The target was a barstar (barnase inhibitor) domain-containing protein from Rummeliibacillus, possibly represented here by a single domain, and the starting design was a helical minibinder of 63 residues.

Target sequence: MNTIDFENMEVLFHMTYEKKLFKNLYEHTIESYKNSGNFTALIEGEKCKSLRRFYKEFAKKLEFPSYFNNNWDSLDECLNDLEWLNSKQYVLFFQDFHLLLSKNDKIQKRIFMNLLGSSVKEWREGRNYDSFPTLPSPFHIVIHGNDAVLNELKSNKEINEIHLF

Starting design: MTEKEKKRKEKLALGVEIYKYYLKYLAPKMTPEQQVEFLRGLRKVLGIKNMRILRILMKEEEK

Here is the predicted structure of the unmutated complex.
Amino acid sequence: MNTIDFENMEVLFHMTYEKKLFKNLYEHTIESYKNSGNFTALIEGEKCKSLRRFYKEFAKKLEFPSYFNNNWDSLDECLNDLEWLNSKQYVLFFQDFHLLLSKNDKIQKRIFMNLLGSSVKEWREGRNYDSFPTLPSPFHIVIHGNDAVLNELKSNKEINEIHLF
Amino acid sequence: MTEKEKKRKEKLALGVEIYKYYLKYLAPKMTPEQQVEFLRGLRKVLGIKNMRILRILMKEEEK
């Protein structure tokens, strides 16, 4: 079984074709992260086929606060905050990524992928602002997907390198 | 109040005015993607994580 170093700050996107490997890695991460001050969550593409269900699932799994407004800007706000999770590193698992937003115009999934890429970059660089500094933090994306998903990831300018496992 | 605190308050006050203008005049003419890009840029320039502080300051002005 391959292991991924989630403290790594260089390669932050990971994809596998193998659902079994994906699930095994998620289960290992859950157990490893018990009482660790680290956060992981599973986003199931099957539950996120529409924008409405996608926002609901994200808000549930990442424990978004009440100011989340079920739109892209609010998601961007929340994904780049995460203060309520009180965590030092993050791993988001996306099962069946090809199903995510599959009932919507392809533009929606592109917006989401751009948002993920920029969020990974923001967490890697940190935000050293006056009132609310955010230290550079590992923020890893683990995807279970197919060739179409891989092609979408490779075509995205915000996503530079993808580790296949 | 320190000079750093004064500059921060002035920056946030400007941010409130920009955000109000955005909500009234820009957002209705923008796509969701354009809205994300604009607000991400505004947050970066202002050095804030989210728009919550601006929304709070806007409510205080309405009193």

Every structure and outcome described here was computed, and no binding was measured.

The binder's second and third helices lay against a largely acidic surface. On helix 2, Val36 rested on the target's Trp72, Asp73 and Asp76, and Leu39 on Asp73. The binder's Arg40 formed a salt bridge with Asp76, its Arg43 with Asp73 and Asp76, and its Glu33 with Arg110. On helix 3, Lys49, Asn50, Met51, Arg52 and Arg55 met the region around the target's Tyr67, Glu77 and Asp81. Each new design was built from, and compared with, the best so far, called the baseline.

## Design 1: positions 4, 36 and 50

Replacing lysine 4 with tyrosine, valine 36 with proline and asparagine 50 with glutamate was predicted to impair binding. No reliable pose emerged. Proline could have distorted helix 2 where Val36 met the target's Trp72, while glutamate put a negative charge where Asn50 had hydrogen-bonded to the target's Asp81. Lys4 had made no steady contact. The effects could not be separated, and the starting design remained the baseline.

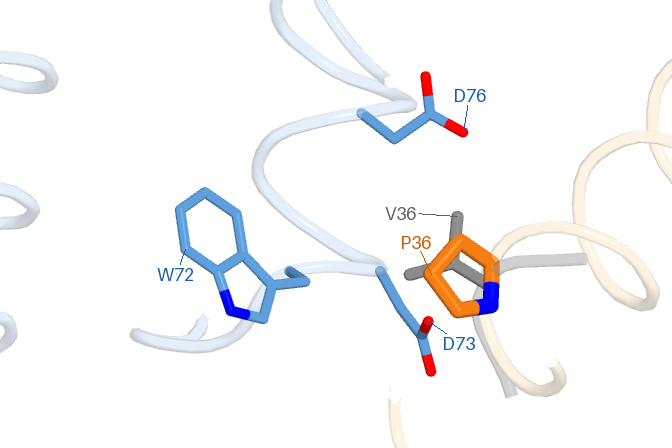
Valine 36 to proline beside the target's Trp72, Asp73 and Asp76, with the old side chain in gray, the new in orange and target residues in blue. Each close-up shows one of several predicted models, with close polar atoms joined by dashes; the text goes by what most predictions agree on, which may be fewer bonds.

## Design 2: positions 33, 39 and 49

Changing glutamate 33 to leucine, leucine 39 to arginine and lysine 49 to histidine sent computed binding sharply down. The binder could not be placed with confidence. Leucine could not keep the salt bridge from Glu33 to the target's Arg110, and the other replacements altered side chains that had rested on its Asp73, Asp81 and Phe132. Any of these may have mattered, and none was kept.

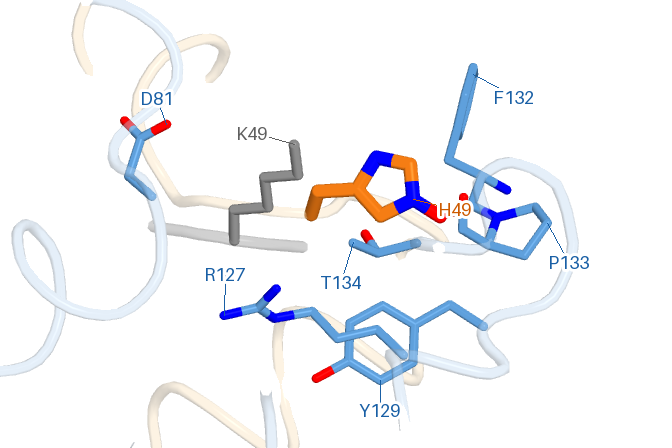
Lysine 49 to histidine, with the target's Asp81, Tyr129 and Phe132 among the residues drawn.

## Design 3: positions 39, 43 and 52

Together, leucine 39 to isoleucine, arginine 43 to isoleucine and arginine 52 to glutamate were expected to hurt binding. The pose was again uncertain. Leu39 had touched the target's Asp73, Arg43 had paired with Asp73 and Asp76, and Arg52 had lain against Tyr67. Removing two positive charges and adding a negative one plausibly suited this acidic surface poorly. The baseline stood.

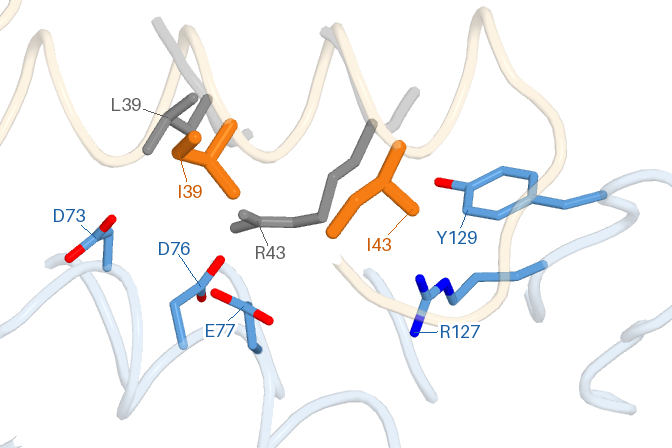
Arginine 43 to isoleucine and leucine 39 to isoleucine, near the target's Asp73, Asp76 and Glu77.

## Design 4: position 39

Leucine 39 to methionine was predicted to improve binding. Methionine leaned on the target's Asp73 as leucine had, while the binder's Arg52 lost contact with Tyr67. An unbranched, flexible side chain may have fitted more easily, but the contacts did not explain the gain. This design became the baseline.

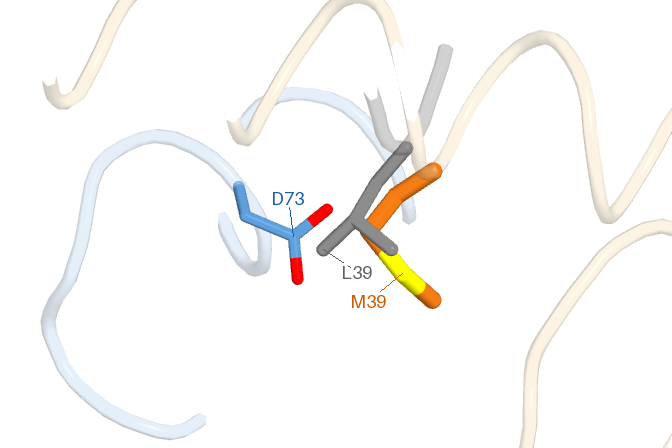
Leucine 39 to methionine next to the target's Asp73.

## Design 5: position 40

Arginine 40 to lysine left computed binding about the same. Lysine kept the salt bridge to the target's Asp76 and exchanged a hydrogen bond to Ser118 for a salt bridge to Glu122. Either positive side chain appeared to serve, and the baseline retained arginine.

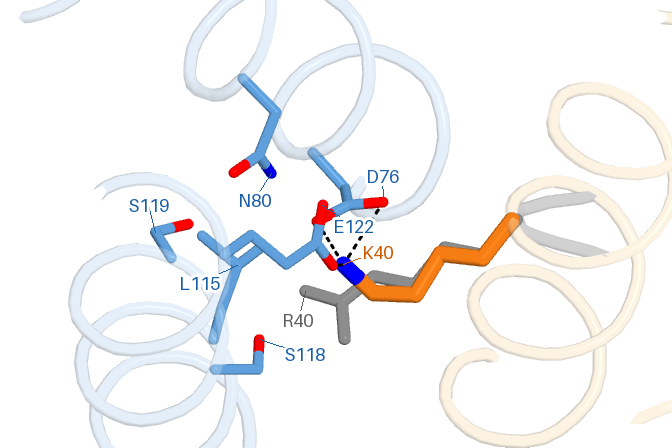
Arginine 40 to lysine among the target's Asp76, Ser118 and Glu122.

## Design 6: positions 8, 36 and 44

The combination of arginine 8 to serine, valine 36 to isoleucine and lysine 44 to tyrosine was computed to be roughly neutral. Isoleucine covered the same target residues as valine, and tyrosine lay against the target's Tyr129 as lysine had. Serine gave up only a faint contact with Ser131 and Phe132. Although the binder's Arg52 gained bonds to Tyr67 and Asp81, the replacements were not carried forward.

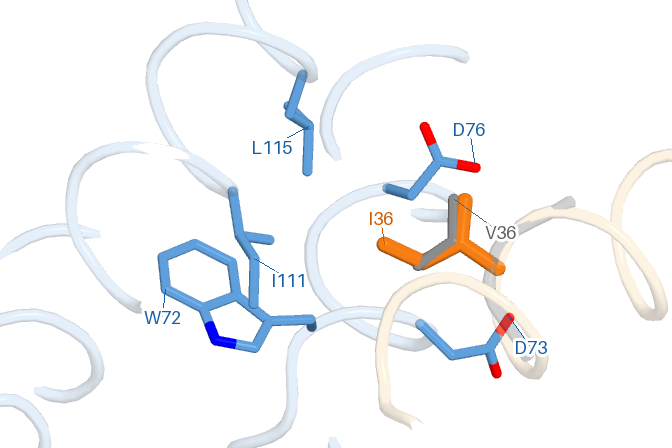
Valine 36 to isoleucine against the target's Trp72, Asp73 and Asp76.

## Design 7: positions 40, 45 and 49

Arginine 40 to lysine, valine 45 to alanine and lysine 49 to glutamate were together predicted to stabilize the complex greatly. Lys40 still paired with the target's Asp76, position 45 made no steady contact in either form, and Glu49 lost lysine's contact with Asp81. The binder shifted. Its Asn50 and Met51 gave up hydrogen bonds to Asp81 and Glu77, while Ile48 reached the target's Tyr129 and Arg52 formed a salt bridge with Asp81 and touched Glu83.

Because Lys40 alone had been neutral, the gain probably involved position 45, position 49 or the combination, perhaps by reseating helix 3. All three replacements entered the baseline.

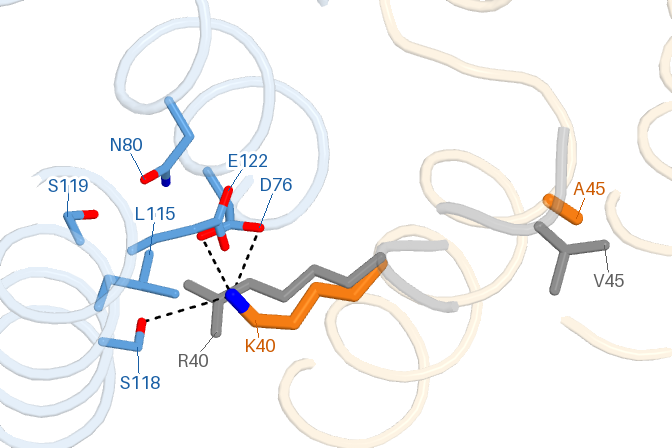
Arginine 40 to lysine and valine 45 to alanine, with the target's Asp76, Ser118 and Glu122.

## Design 8: position 52

Arginine 52 to aspartate was computed to be highly unfavorable. No dependable pose remained. Arginine had sat against the target's Asp81 and Glu83, forming a salt bridge with the former, so a short acidic side chain probably turned attraction into repulsion. Arg52 was retained.

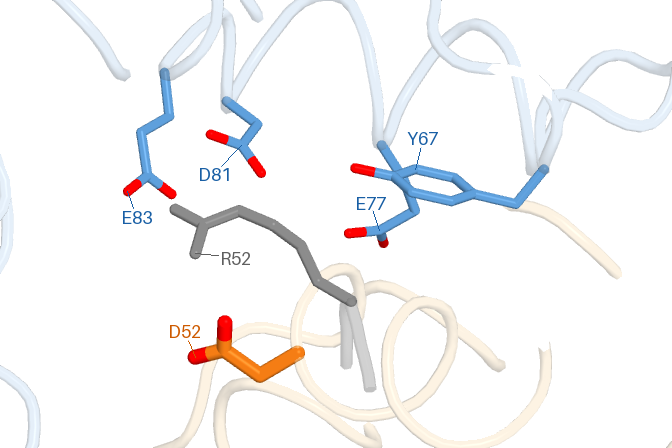
Arginine 52 to aspartate near the target's Tyr67, Asp81 and Glu83.

## Design 9: position 32

With proline 32 changed to alanine, predicted binding hardly moved. Proline had rested on the target's Ile111, whereas alanine only grazed Ile111 and Trp72. This contact on helix 2 seemed to contribute little, and the baseline was unchanged.

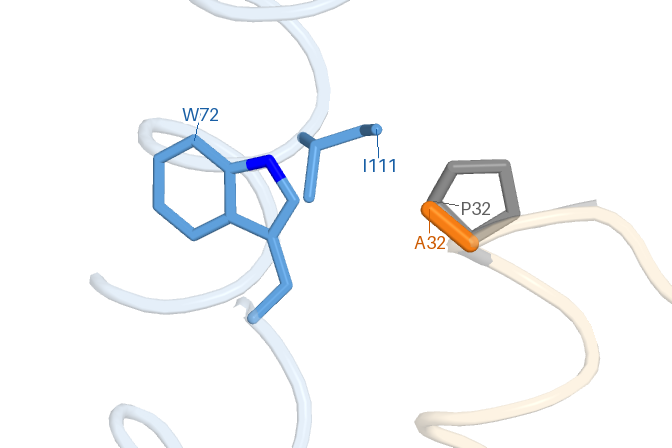
Proline 32 to alanine beside the target's Trp72 and Ile111.

## Design 10: position 51

Methionine 51 to asparagine was expected to hurt binding substantially. Methionine had lain against the target's Glu77. Asparagine instead hydrogen-bonded to Asp81, and the pose shifted. Other contacts appeared, but the binder's Lys44 and Ile48 left Tyr129 and its Arg43 left Glu77. The new hydrogen bond apparently did not compensate for losing a longer nonpolar side chain and the packing around it. Met51 stayed.

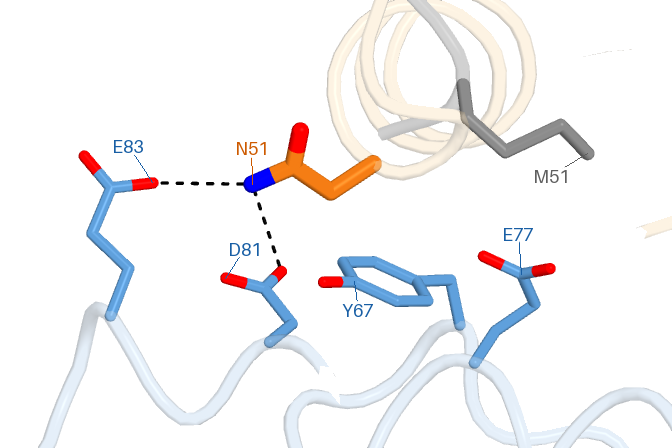
Methionine 51 to asparagine near the target's Glu77 and Asp81.

## Design 11: position 49

Shortening glutamate 49 to aspartate was predicted to destabilize the complex severely. The binder's placement became uncertain, although Glu49 had made no steady target contact and the charge was preserved. The contacts therefore offered no explanation. Aspartate's weaker tendency to form helices may have disturbed helix 3. Glutamate was kept.

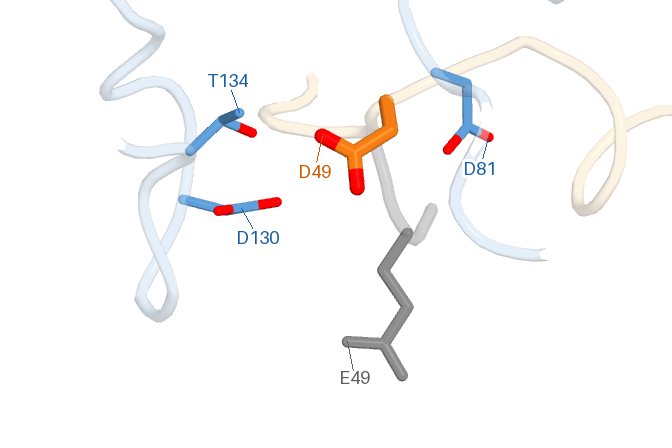
Glutamate 49 to aspartate, laid onto the earlier design's pose, with the target's Asp81, Asp130 and Thr134.

## Design 12: position 36

Computed binding fell steeply when valine 36 was changed to tryptophan. No credible pose was obtained. Valine had fitted against the target's Trp72, Asp73 and Asp76, and isoleucine had been accommodated in design 6, so the much larger indole ring probably exceeded the available space. The baseline kept valine.

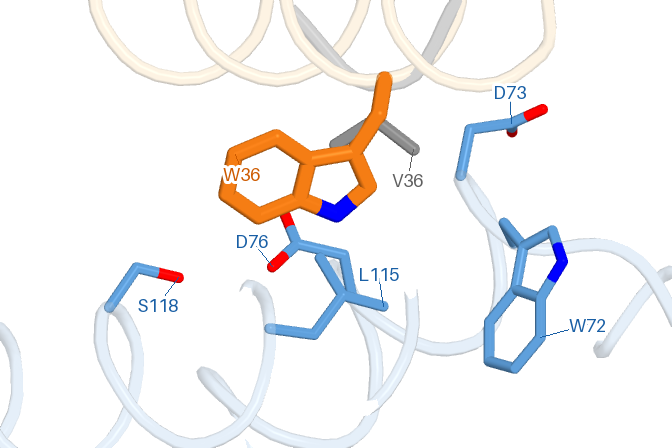
Valine 36 to tryptophan, laid onto the earlier design's pose, against the target's Trp72, Asp73 and Asp76.

## Design 13: position 48

Isoleucine 48 to phenylalanine was computed to be favorable. Isoleucine had touched the target's Asp81 and Tyr129, and the ring extended to Asn80 and Arg127 as well. Elsewhere, the binder's Lys11 reached the target's Asp130 and Lys44 formed a backbone hydrogen bond with it, while Pro32 left Ile111. Better seating of a hydrophobic side chain near Tyr129 may have helped secure the neighboring loop. This became the new baseline.

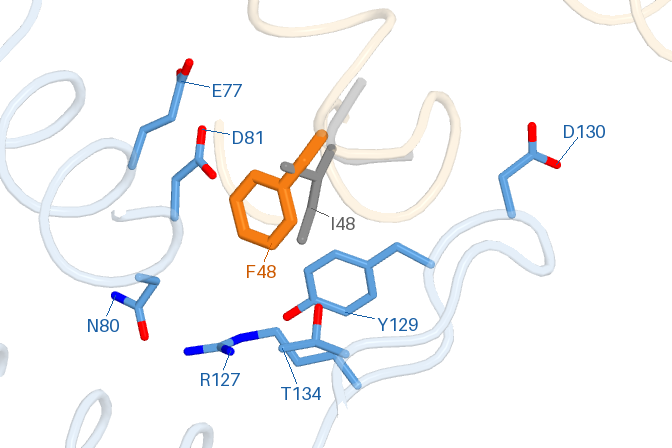
Isoleucine 48 to phenylalanine among the target's Asn80, Asp81, Arg127 and Tyr129.

## Design 14: positions 33, 46 and 48

Glutamate 33 to tyrosine, leucine 46 to glycine and phenylalanine 48 to tyrosine were jointly predicted to impair binding markedly. Tyr48 kept phenylalanine's contacts and added a backbone hydrogen bond to the target's Asp130. Tyr33 traded the salt bridge with Arg110 for a hydrogen bond to Asn114. Gly46 lost a slight contact with Asp130, and the binder's Lys4 and Lys11 disengaged from Phe132 and Asp130. Lost salt bridges or a helix loosened by glycine could have been responsible, but no replacement was isolated and none was adopted.

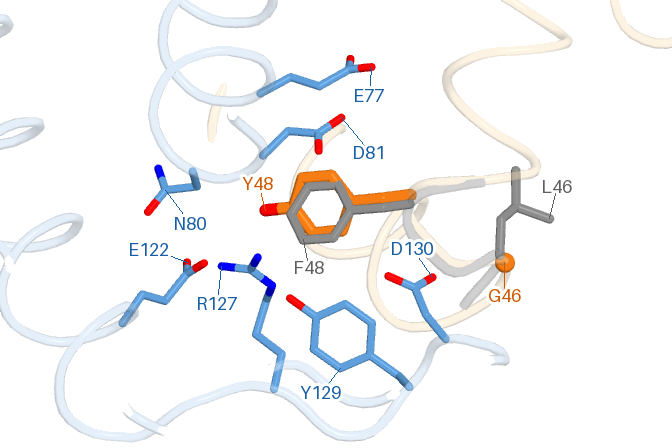
Phenylalanine 48 to tyrosine and leucine 46 to glycine, near the target's Arg127, Tyr129 and Asp130.

## Design 15: positions 35, 48 and 52

Replacing glutamine 35 with tyrosine, phenylalanine 48 with arginine and arginine 52 with asparagine was computed to be strongly unfavorable. The complex had no trustworthy pose. Gln35 had only brushed the target's Asp73, but Arg48 introduced a positive charge where the ring had met Arg127, and Asn52 could not form a salt bridge with Asp81. Either of the latter changes was a plausible cause. The baseline was retained.

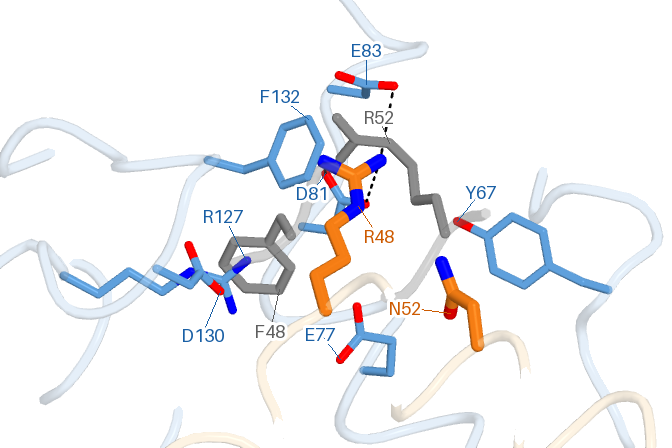
Phenylalanine 48 to arginine and arginine 52 to asparagine, near the target's Asp81, Glu83 and Arg127.

## Design 16: position 48

Phenylalanine 48 to leucine was predicted to leave binding essentially unchanged. Leucine touched only the target's Tyr129, while the binder's Arg43 gained packing against Asp76. The ring's wider reach was thus apparently dispensable, and side-chain shape near Tyr129 may have mattered more than aromaticity. Phenylalanine remained in the baseline.

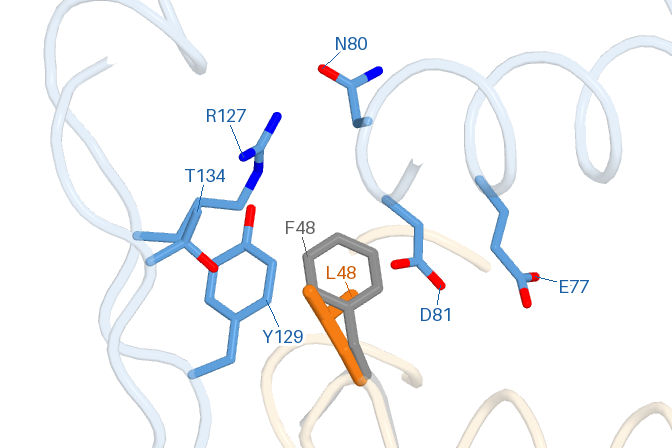
Phenylalanine 48 to leucine beside the target's Asn80, Asp81, Arg127 and Tyr129.

## What the predictions favored

Design 13 was the best overall, with a confidently modelled interface and far better predicted binding than the start. It carried Met39, Lys40, Ala45, Phe48 and Glu49.

Final design: MTEKEKKRKEKLALGVEIYKYYLKYLAPKMTPEQQVEFMKGLRKALGFENMRILRILMKEEEK

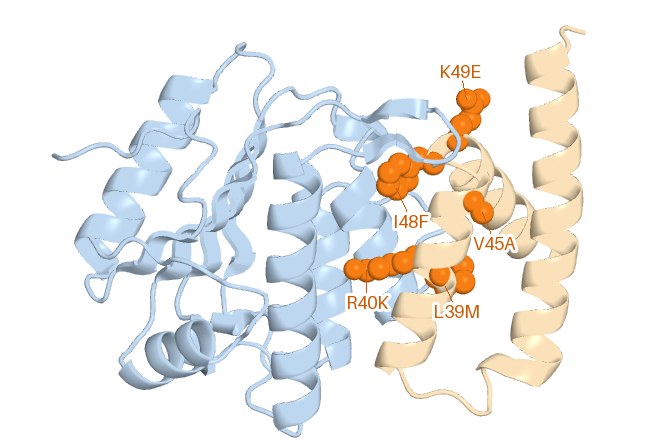
The final complex, with the target in pale blue, the binder in pale orange and side chains differing from the start as orange spheres.

The predictions favored a binder that presented positive side chains to the target's acidic surface: lysine or arginine at position 40 against Asp76, and arginine at 52 against Asp81. In the final model, the binder's Arg43 also paired with Asp76 and Glu122, Arg55 with Asp73 and Glu77, Lys11 with Asp130, and Glu33 with the oppositely charged Arg110, although these positions were not varied alone.

Among these charges, the predictions favored well-fitted nonpolar side chains: valine or probably isoleucine at binder position 36 against the target's Trp72, methionine at 39 against Asp73, phenylalanine or leucine at 48 against Tyr129, and methionine at 51 against Glu77. They disfavored tryptophan at 36, asparagine at 51, aspartate at 52, and aspartate in place of glutamate at 49, a position that mattered despite making no steady contact with the target.